The target is a DUF3343 domain-containing protein from Clostridium intestinale, and the sequence here may be just one domain of it.

Target sequence: MKIAYIVVFYSNSECLQLFKILKNKEFDISMIATPCTITAGCSRAIEFTENDLDKVIEEIKSNSIRIRNVYKRVINGKSLRYVLVKI

The binder is a nanobody (VHH) of 123 residues, numbered straight along the chain rather than by an antibody scheme.

Starting design: QVQLVESGGGLVQAGGSLRLSCAASGSISNIYDMGWYRQAPGKERELVAAIYFLDITEYADSVKGRFTISRDNAKNTVYLQMNSLKPEDTAVYYCNFLAVRSSGERITEYSYWGKGTPVTVSS

Folding the sequences together gives this model.
Amino acid sequence: MKIAYIVVFYSNSECLQLFKILKNKEFDISMIATPCTITAGCSRAIEFTENDLDKVIEEIKSNSIRIRNVYKRVINGKSLRYVLVKI
Amino acid sequence: QVQLVESGGGLVQAGGSLRLSCAASGSISNIYDMGWYRQAPGKERELVAAIYFLDITEYADSVKGRFTISRDNAKNTVYLQMNSLKPEDTAVYYCNFLAVRSSGERITEYSYWGKGTPVTVSS
């Protein structure tokens, strides 16, 4: 079972803002296209590993970055699920 | 099936305060944003306040410092504390919840609106 987290944004500028902060703090993150099953628009998202969730959430909060939502992506064999992360 | 139920509106004198509440009548899974909008006669509906992930908030410039949005996620309830009310705050106030349904690979977005609660601020 593979688990990752995806941060989805209202704007690409907010995505770039968080990406820069997380890269400067050496988080292992990727900028990806937001999966079409999450949104129909052409937008960017940030993917990170399950081990970094609490630290990434702390950075979002401390920098007051507006995000749309966070999804947990679960891959179990051939199945793929997105689960909204609730705080 | 699910309805948003607003309360706390009414008539108040300028300078007064009101506290609006909004809750769902049933279960809504995966609410991610809650907000308050208002519409005065002859005008378009406008955002008053929104509360986002981790309680990050946004306010219309006209209400900053006077209004405070908050929520209780356990009760799926959003509040708007309105202080120092002015006649120009007279409007119907609507609550709005944004939610998703996640079923396997598919994500579907839903917007729920309340029926509105009238607020009248007399001079």
């Amino acid at each position: 079972m593979k688990i990752a987290y995806i941060v989805v944004f209202y704007s690409n500028s907010e995505c770039l803002q968080l990406f820069k902060i997380l890269k400067n703090k050496e988080f292992d993150i990727s900028m990806i296209a937001t999966p079409c099953t999450i949104t129909a628009g052409c937008s960017r998202a940030i993917e990170f590993t399950e081990n970094d969730l609490d630290k990434v959430i702390e950075e979002i909060k401390s920098n007051s970055i507006r995000i749309r939502n966070v999804y947990k992506r679960v891959i179990n064999g051939k199945s793929l699920r997105y689960v909204l992360v609730k705080i | 099936q699910v309805q948003l139920v607003e309360s706390g509106g009414g008539l108040v004198q300028a300078g007064g305060s009101l506290r609006l509440s909004c809750a769902a009548s049933g279960s809504i899974s995966n609410i991610y944003d809650m907000g308050w909008y208002r519409q005065a006669p002859g005008k378009e509906r406008e955002l008053v306040a929104a509360i986002y992930f981790l309680d990050i908030t946004e306010y219309a410039d006209s209400v900053k410092g006077r209004f405070t949005i908050s929520r209780d996620n356990a009760k799926n309830t959003v509040y708007l504390q309105m202080n120092s009310l002015k006649p120009e705050d007279t409007a119907v106030y609507y609550c709005n919840f944004l939610a998703v349904r996640s079923s396997g690979e598919r994500i579907t977005e839903y917007s729920y609106w309340g029926k509105g609660t009238p607020v009248t601020v007399s001079s």

The target's site spans a helix carrying Ile57, Ile60 and Lys61, strands that include Ile67 to Tyr71 and Arg81 to Leu84, and nearby loops. Every structure here comes from a model, and every effect on binding is predicted from those structures rather than measured. Each round edits the binder's best version so far, called the working design.

Q: What happens when the starting design takes Asp33→Asn + Ser102→Glu + Ile107→Gly?

A: Computed binding goes down. The edits remove a negative charge from CDR1, add one to CDR3 and strip a greasy side chain from that same loop. The model cannot place the binder reliably before or after, so contacts offer no explanation.

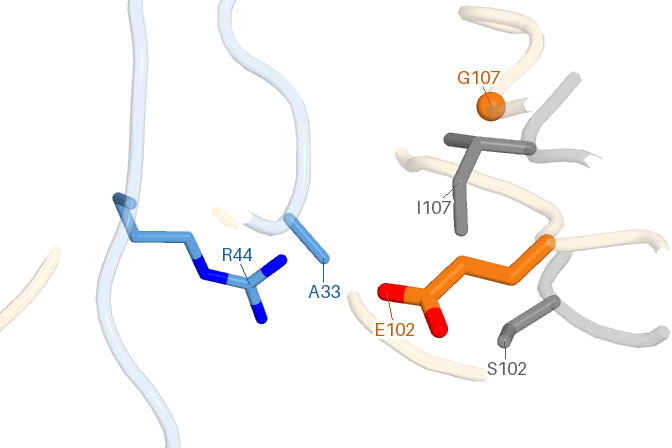
Ile107→Gly and Ser102→Glu with the target's Ala33 and Arg44, the old binder overlaid on the new pose, with old side chains gray, new ones orange and target residues blue. These views use one predicted model apiece and draw its polar contacts as dashes; the discussion ignores those that don't recur across predictions.

Q: What about Asn30→Thr + Leu54→Phe + Ile107→Tyr?

A: The calculation disfavors this set. It makes a small polar swap in CDR1 and puts aromatic rings in CDR2 and CDR3, but the binder's position stays uncertain and no edit can be singled out.

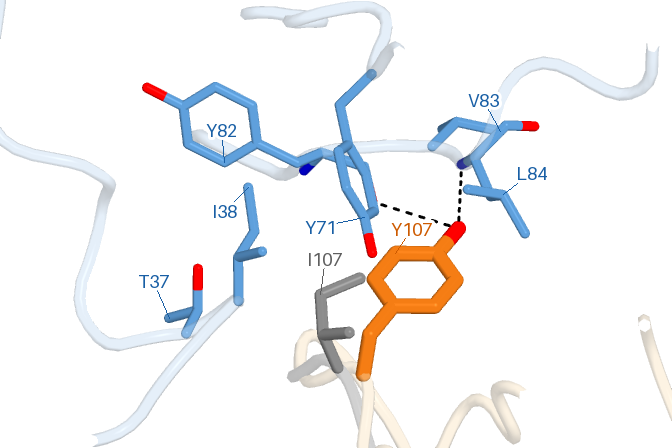
Ile107→Tyr with the target's Ile38, Tyr71 and Tyr82.

Q: How does Leu54→Tyr do alone?

A: Computed binding is about unchanged, and the edit is not kept. With neither version settling on the target, this says little about which side chain suits this CDR2 position.

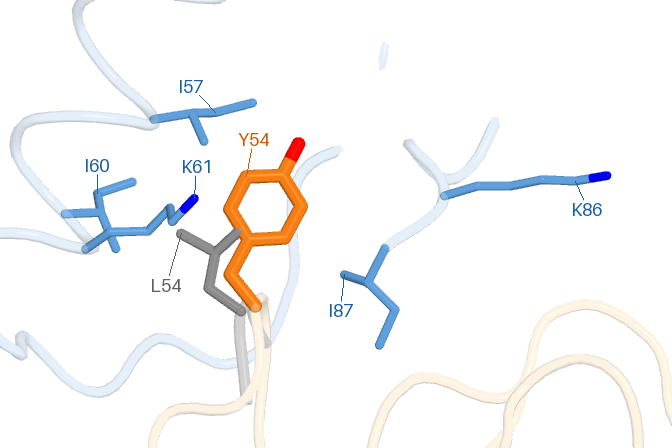
Leu54→Tyr with the target's Ile57, Ile60, Lys61 and Ile87.

Q: What does Tyr52→Asn do?

A: It lowers computed binding. A broad aromatic side chain in CDR2 becomes a small amide, leaving less surface to bury, though there is no dependable pose to tie the loss to a contact.

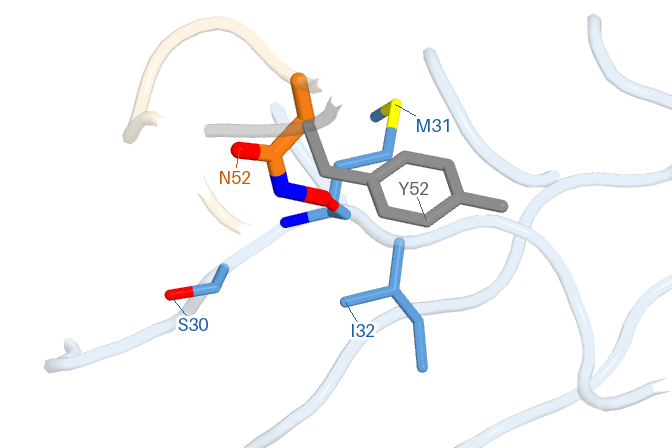
Tyr52→Asn with the target's Ser30, Met31 and Ile32, the old binder overlaid on the new pose.

Q: How does Ile56→Gln + Glu105→Val + Ile107→Phe compare?

A: It is disfavored by the calculation. CDR2 becomes more polar while CDR3 loses a charge and gains a ring, and how the binder sits remains unresolved.

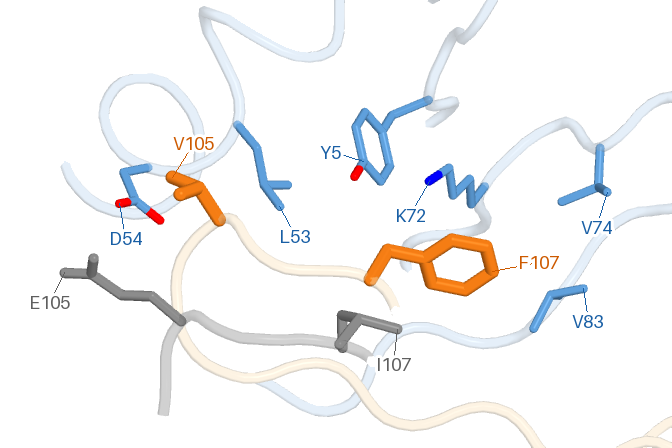
Ile107→Phe and Glu105→Val with target residues including Tyr5, Lys72 and Val83, the old binder overlaid on the new pose.

Q: And Leu54→His + Glu105→Phe?

A: Down goes computed binding. A polar ring in CDR2 and a nonpolar one in CDR3 yield no trustworthy interface from which to read a cause.

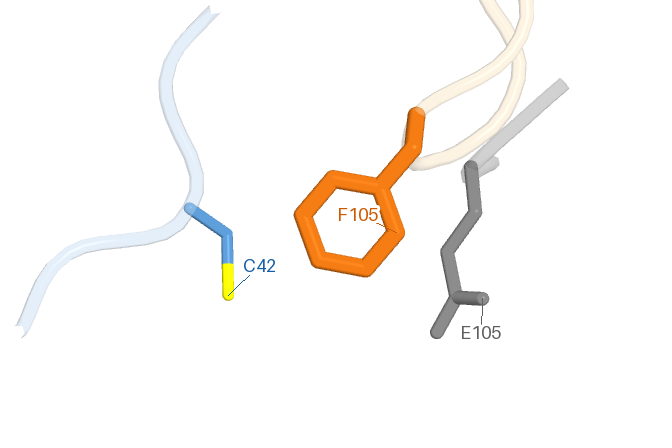
Glu105→Phe with the target's Cys42, the old binder overlaid on the new pose.

Q: What comes of Leu54→Ile + Ser102→His + Gly104→Thr?

A: The calculation disfavors it, so the starting sequence remains the working design. The edits reshape a CDR2 side chain and add bulk to CDR3, where losing glycine also limits the backbone's freedom. The pose is again too uncertain to show which matters.

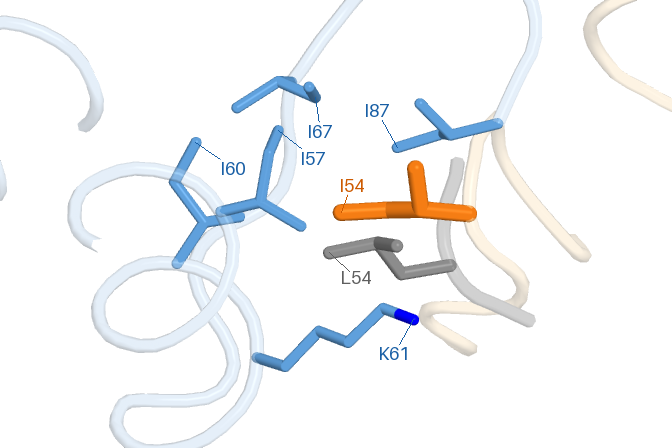
Leu54→Ile with the target's Ile57, Ile60, Lys61 and Ile87.

Q: What is the effect of Leu98→Lys?

A: Computed binding goes up sharply, and this becomes the working design. The model now places the binder with confidence, with CDR2 against the target's helix and CDR3 reaching its strands.

The new lysine, near the start of CDR3, only grazes the target's Tyr10, which is too little to explain the gain. Trading a greasy side chain for a long, charged one may instead change how the binder's loops are arranged, but that is an inference.

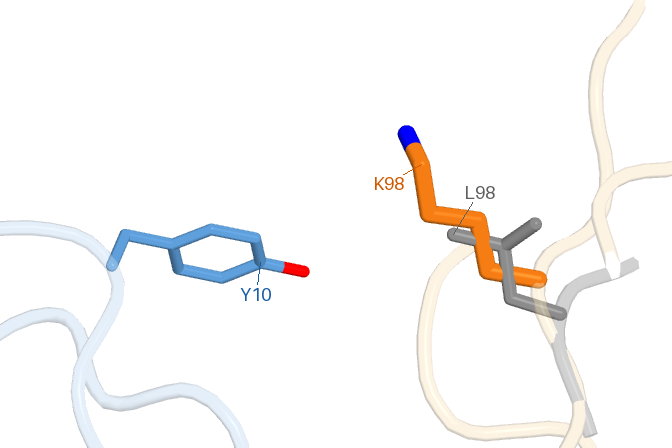
Leu98→Lys with the target's Tyr10.

Q: With Lys98 in place, what does Asp33→Asn do?

A: Computed binding falls steeply. In the working design, this CDR1 aspartate forms a hydrogen bond with the target's Tyr10, and after the edit the binder has no reliable placement. Asparagine is almost the same size but neutral, and a weaker acceptor for a tyrosine hydroxyl. Because the edit stands alone, it suggests that the charged carboxylate itself matters.

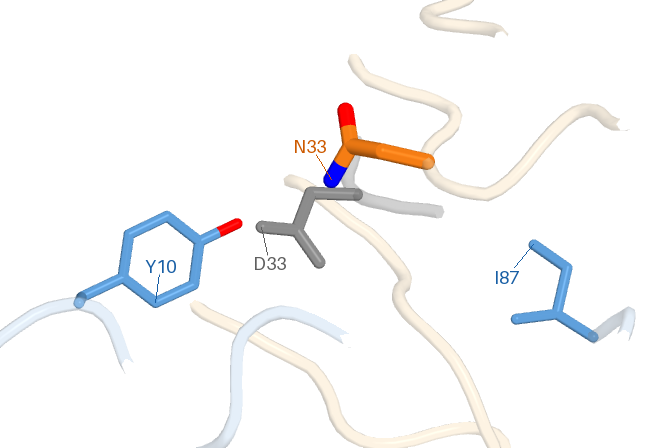
Asp33→Asn with the target's Tyr10 and Ile87.

Q: How does Val100→Tyr fare?

A: It is strongly disfavored by the calculation. The binder's Val100, in CDR3, rests against Leu84 on a target strand, a compact pairing of nonpolar groups. With tyrosine the model loses its hold on the pose, probably because the longer, rigid side chain does not fit that space.

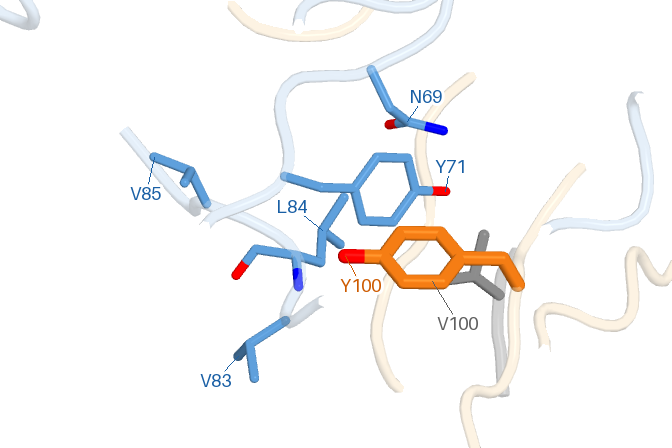
Val100→Tyr with the target's Asn69, Tyr71 and Leu84, the variant overlaid on the earlier pose.

Q: What follows from Tyr52→Leu + Leu54→Ile?

A: A large drop in computed binding follows. The binder's Tyr52 lies against the target's Tyr10 and Arg66 and hydrogen-bonds to that arginine. Its Leu54 nestles among the target's Ile57, Ile60, Lys61 and Ile87.

Leucine at 52 has neither ring nor hydroxyl, while isoleucine at 54 branches closer to the backbone and presents a different shape. Either CDR2 edit could account for the variant's uncertain pose.

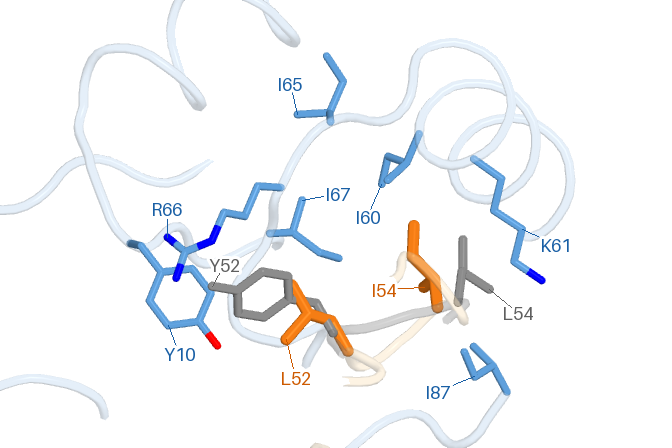
Leu54→Ile and Tyr52→Leu with the target's Tyr10, Ile60, Arg66 and Ile87.

Q: What about Gly104→Glu + Glu109→Leu in CDR3?

A: The calculation weighs heavily against the pair. The binder's Gly104 only brushes the target's Arg81, but its Glu109 makes a salt bridge with the target's Arg68. Leucine cannot pair with that charge, and glutamate at 104 may restrict a bend that glycine allows. No clear pose survives, and the two effects cannot be separated.

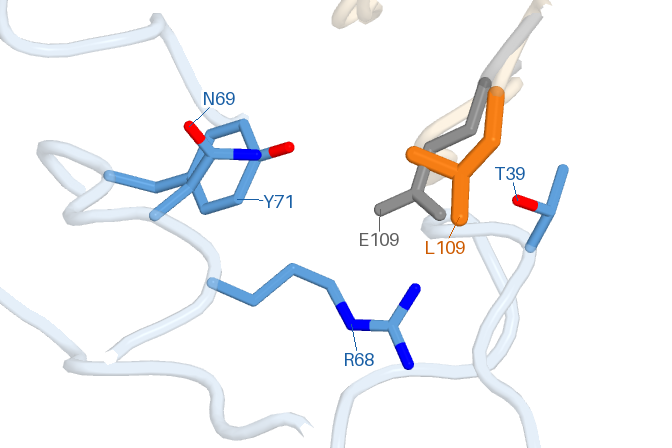
Glu109→Leu with the target's Thr39, Arg68 and Tyr71, the variant overlaid on the earlier pose.

Q: Where does Ile31→Val + Ile56→Asp lead?

A: Computed binding goes down a long way. Ile31 in CDR1 makes only glancing contact with the target's Lys86, while Ile56 in CDR2 leans on the target's Ser64. The variant cannot be placed with confidence. Putting a charge where a nonpolar side chain meets the target seems the harsher change, though it is not tested alone.

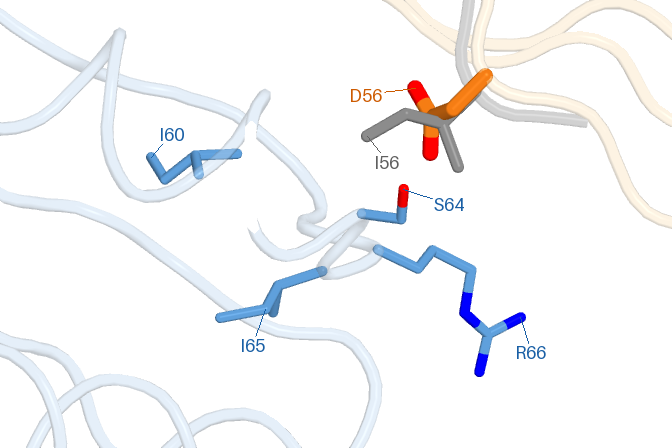
Ile56→Asp with the target's Ser64, Ile65 and Arg66, the variant overlaid on the earlier pose.

Q: How is Tyr52→Arg + Arg106→Tyr + Thr108→Asp received?

A: It is heavily disfavored by the calculation. In CDR3, Arg106 just skims the target's Thr37 and Thr108 has no lasting contact. Tyr52 has more to lose, since arginine there would replace its ring and hydrogen bond with a positive charge beside the target's Arg66. That is a plausible reason for the pose becoming unreliable, although the CDR3 edits may contribute.

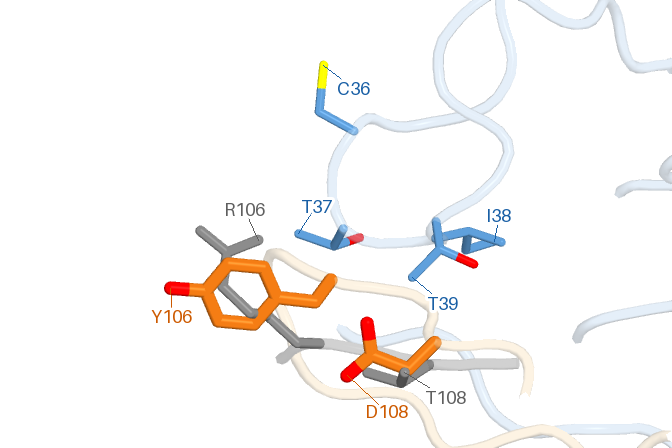
Arg106→Tyr and Thr108→Asp with the target's Cys36, Thr37, Ile38 and Thr39, the variant overlaid on the earlier pose.

Q: What does Phe53→Thr + Glu105→Pro bring?

A: Computed binding goes up, and both edits join the working design. In CDR2, Phe53 lay against the target's Ile57, Ile67, Val70 and Ile87. The smaller threonine keeps Ile67 and Ile87 and adds a hydrogen bond to the backbone of the target's Arg68. The binder's Tyr32 also comes to rest on that arginine.

In CDR3, Glu105 lightly touched the target's Thr37, Leu80 and Arg81, and proline keeps only the touch on Thr37. A closer fit around Arg68 or a stiffer CDR3 could explain the gain, so neither edit gets sole credit.

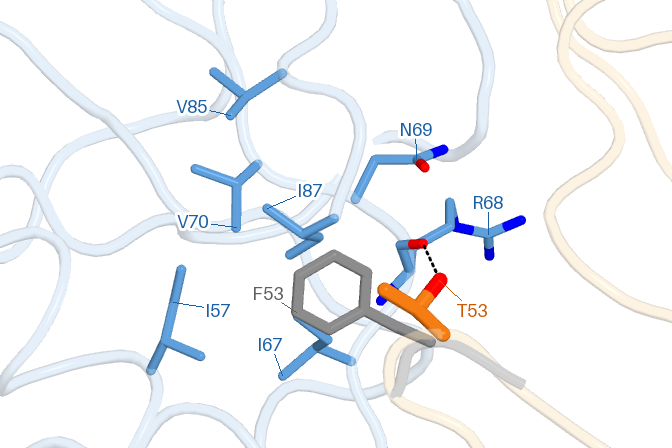
Phe53→Thr with the target's Ile57, Ile67, Arg68, Val70 and Ile87.

Q: From there, what does Thr53→Trp + Val100→Trp + Ile107→Ser do?

A: It sends computed binding far down, and the pose becomes doubtful. Tryptophan may crowd both the spot where Thr53 meets the target's Ile67 and Ile87 and the one where Val100 meets its Leu84, echoing the tyrosine tried at 100.

The binder's Ile107 sits against the target's Ile38, Tyr71 and Tyr82, with backbone-to-backbone hydrogen bonds to Thr37 and Thr39. Serine could in principle keep those bonds but would offer that nonpolar patch very little. Any of these edits could be responsible.

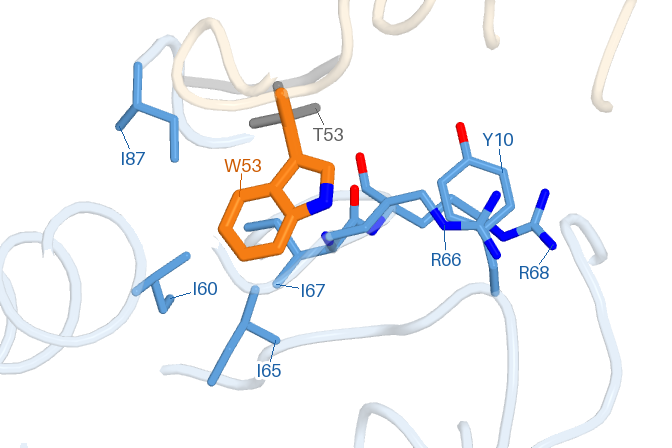
Thr53→Trp with the target's Ile60, Ile67, Arg68 and Ile87, the variant overlaid on the earlier pose.

Q: What is the result of Tyr32→Leu + Tyr52→Glu + Pro105→Thr?

A: The calculation strongly disfavors it. Tyr32 in CDR1 covers the target's Arg68 and Asn69, Tyr52 engages its Tyr10 and Arg66, and Pro105 makes only slight contact with its Thr37. Glutamate at 52 might seem a natural partner for Arg66, yet the variant finds no convincing pose. Flat rings suit arginine side chains, and losing both tyrosines probably costs more than a charge can repay.

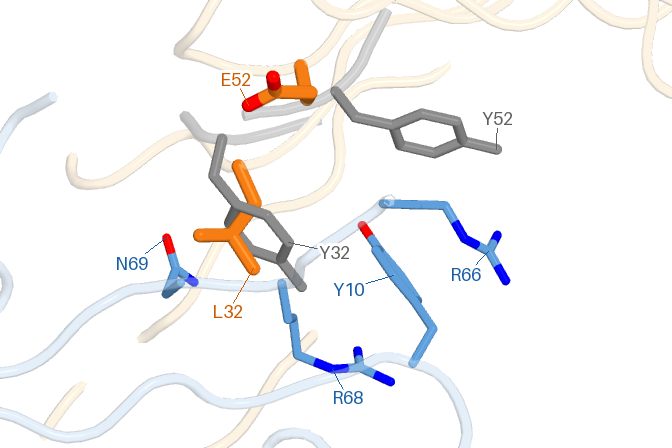
Tyr52→Glu and Tyr32→Leu with the target's Tyr10, Arg66, Arg68 and Asn69, the variant overlaid on the earlier pose.

Q: How does Thr53→Leu + Ser102→Glu + Arg106→Val turn out?

A: It is favored by the calculation and becomes the working design. Leucine at 53 gives up threonine's hydrogen bond to the target's Arg68 backbone, keeps Ile67 and Ile87, and reaches Asn69. That bond is evidently dispensable in this combination.

Ser102 had no consistent contact, whereas Glu102 lies along the target's Leu84 and hydrogen-bonds to its backbone. Val106 loses the faint contacts arginine made with the target's Cys36 and Thr37, and the binder's Tyr32 gains contact with the target's Tyr10. Glu102 is an appealing explanation, but it is never tested alone, and it was also part of a disfavored set in the first round.

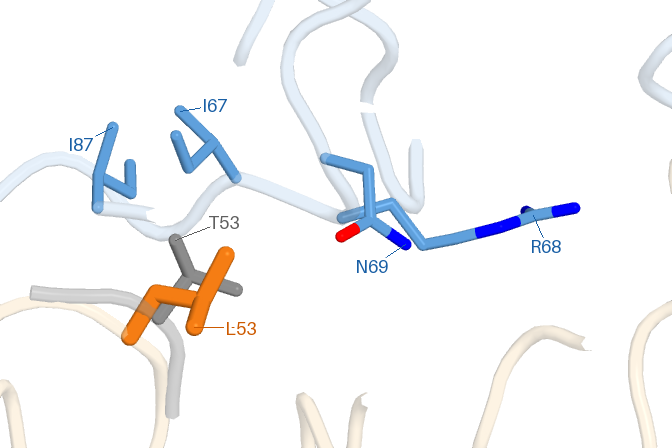
Thr53→Leu with the target's Ile67, Arg68, Asn69 and Ile87.

Q: What happens with Leu54→Ile + Glu109→Trp?

A: Computed binding drops sharply, and the model no longer settles on a pose. Tryptophan cannot keep Glu109's salt bridge to the target's Arg68, and isoleucine alters Leu54's fit among the target's Ile57, Ile60, Lys61 and Ile87. Both positions have figured in earlier losses, always alongside other edits, so the blame cannot be divided.

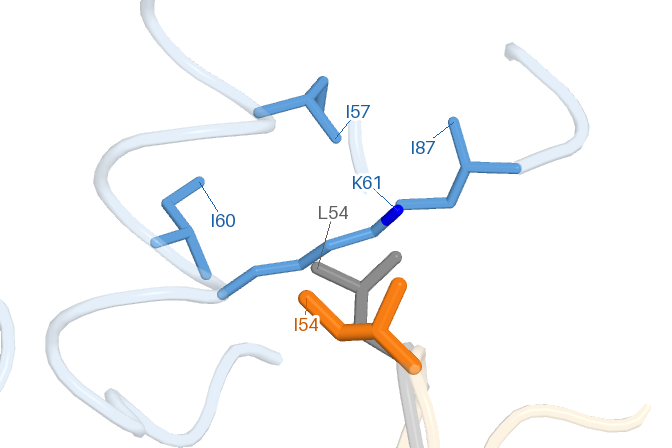
Leu54→Ile with the target's Ile57, Ile60, Lys61 and Ile87, the variant overlaid on the earlier pose.

The best design overall comes from round 18 and differs from the start by Phe53→Leu + Leu98→Lys + Ser102→Glu + Glu105→Pro + Arg106→Val. Its computed binding is far above the starting design's, and its interface is predicted with confidence.

Final design: QVQLVESGGGLVQAGGSLRLSCAASGSISNIYDMGWYRQAPGKERELVAAIYLLDITEYADSVKGRFTISRDNAKNTVYLQMNSLKPEDTAVYYCNFKAVRESGPVITEYSYWGKGTPVTVSS

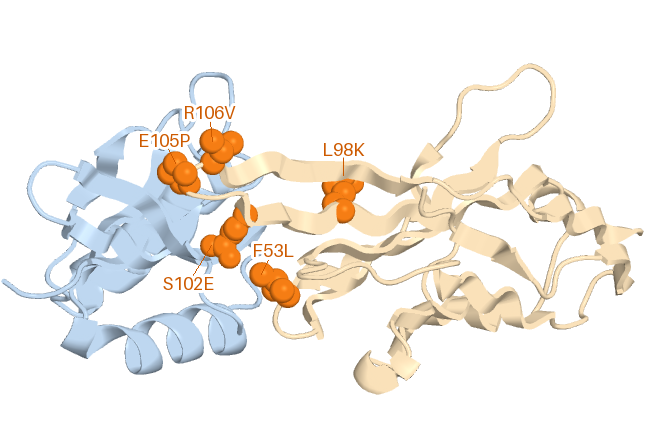
The whole final complex, with the target pale blue, the binder pale orange and side chains that differ from the start shown as orange spheres.

For this target, the predictions favor medium-sized nonpolar side chains on its greasy patches. The binder's Leu54 meets the helix, Leu53 meets Ile67 and Ile87, Ile56 meets Ser64 and Ile65, and Ile107 meets Ile38, Tyr71 and Tyr82. They also favor an aromatic ring and an acid for each of the target's Arg66 and Arg68: the binder's Tyr52 and Glu58 for the former, and Tyr32 and Glu109 for the latter. The binder's Asp33 hydrogen-bonds to the target's Tyr10, its Glu102 to the backbone of Leu84, and its Gly104 backbone to Arg81.

The clearest evidence comes from single edits to the binder, which favor lysine over leucine at 98 despite its scant contact, aspartate over asparagine at 33, and valine over tyrosine at 100. Less certainly, because the edits mostly came in groups, the predictions argue against removing the tyrosines at 32 and 52 or the acid at 109, placing tryptophan at 53 or isoleucine at 54, and making 56 or 107 polar.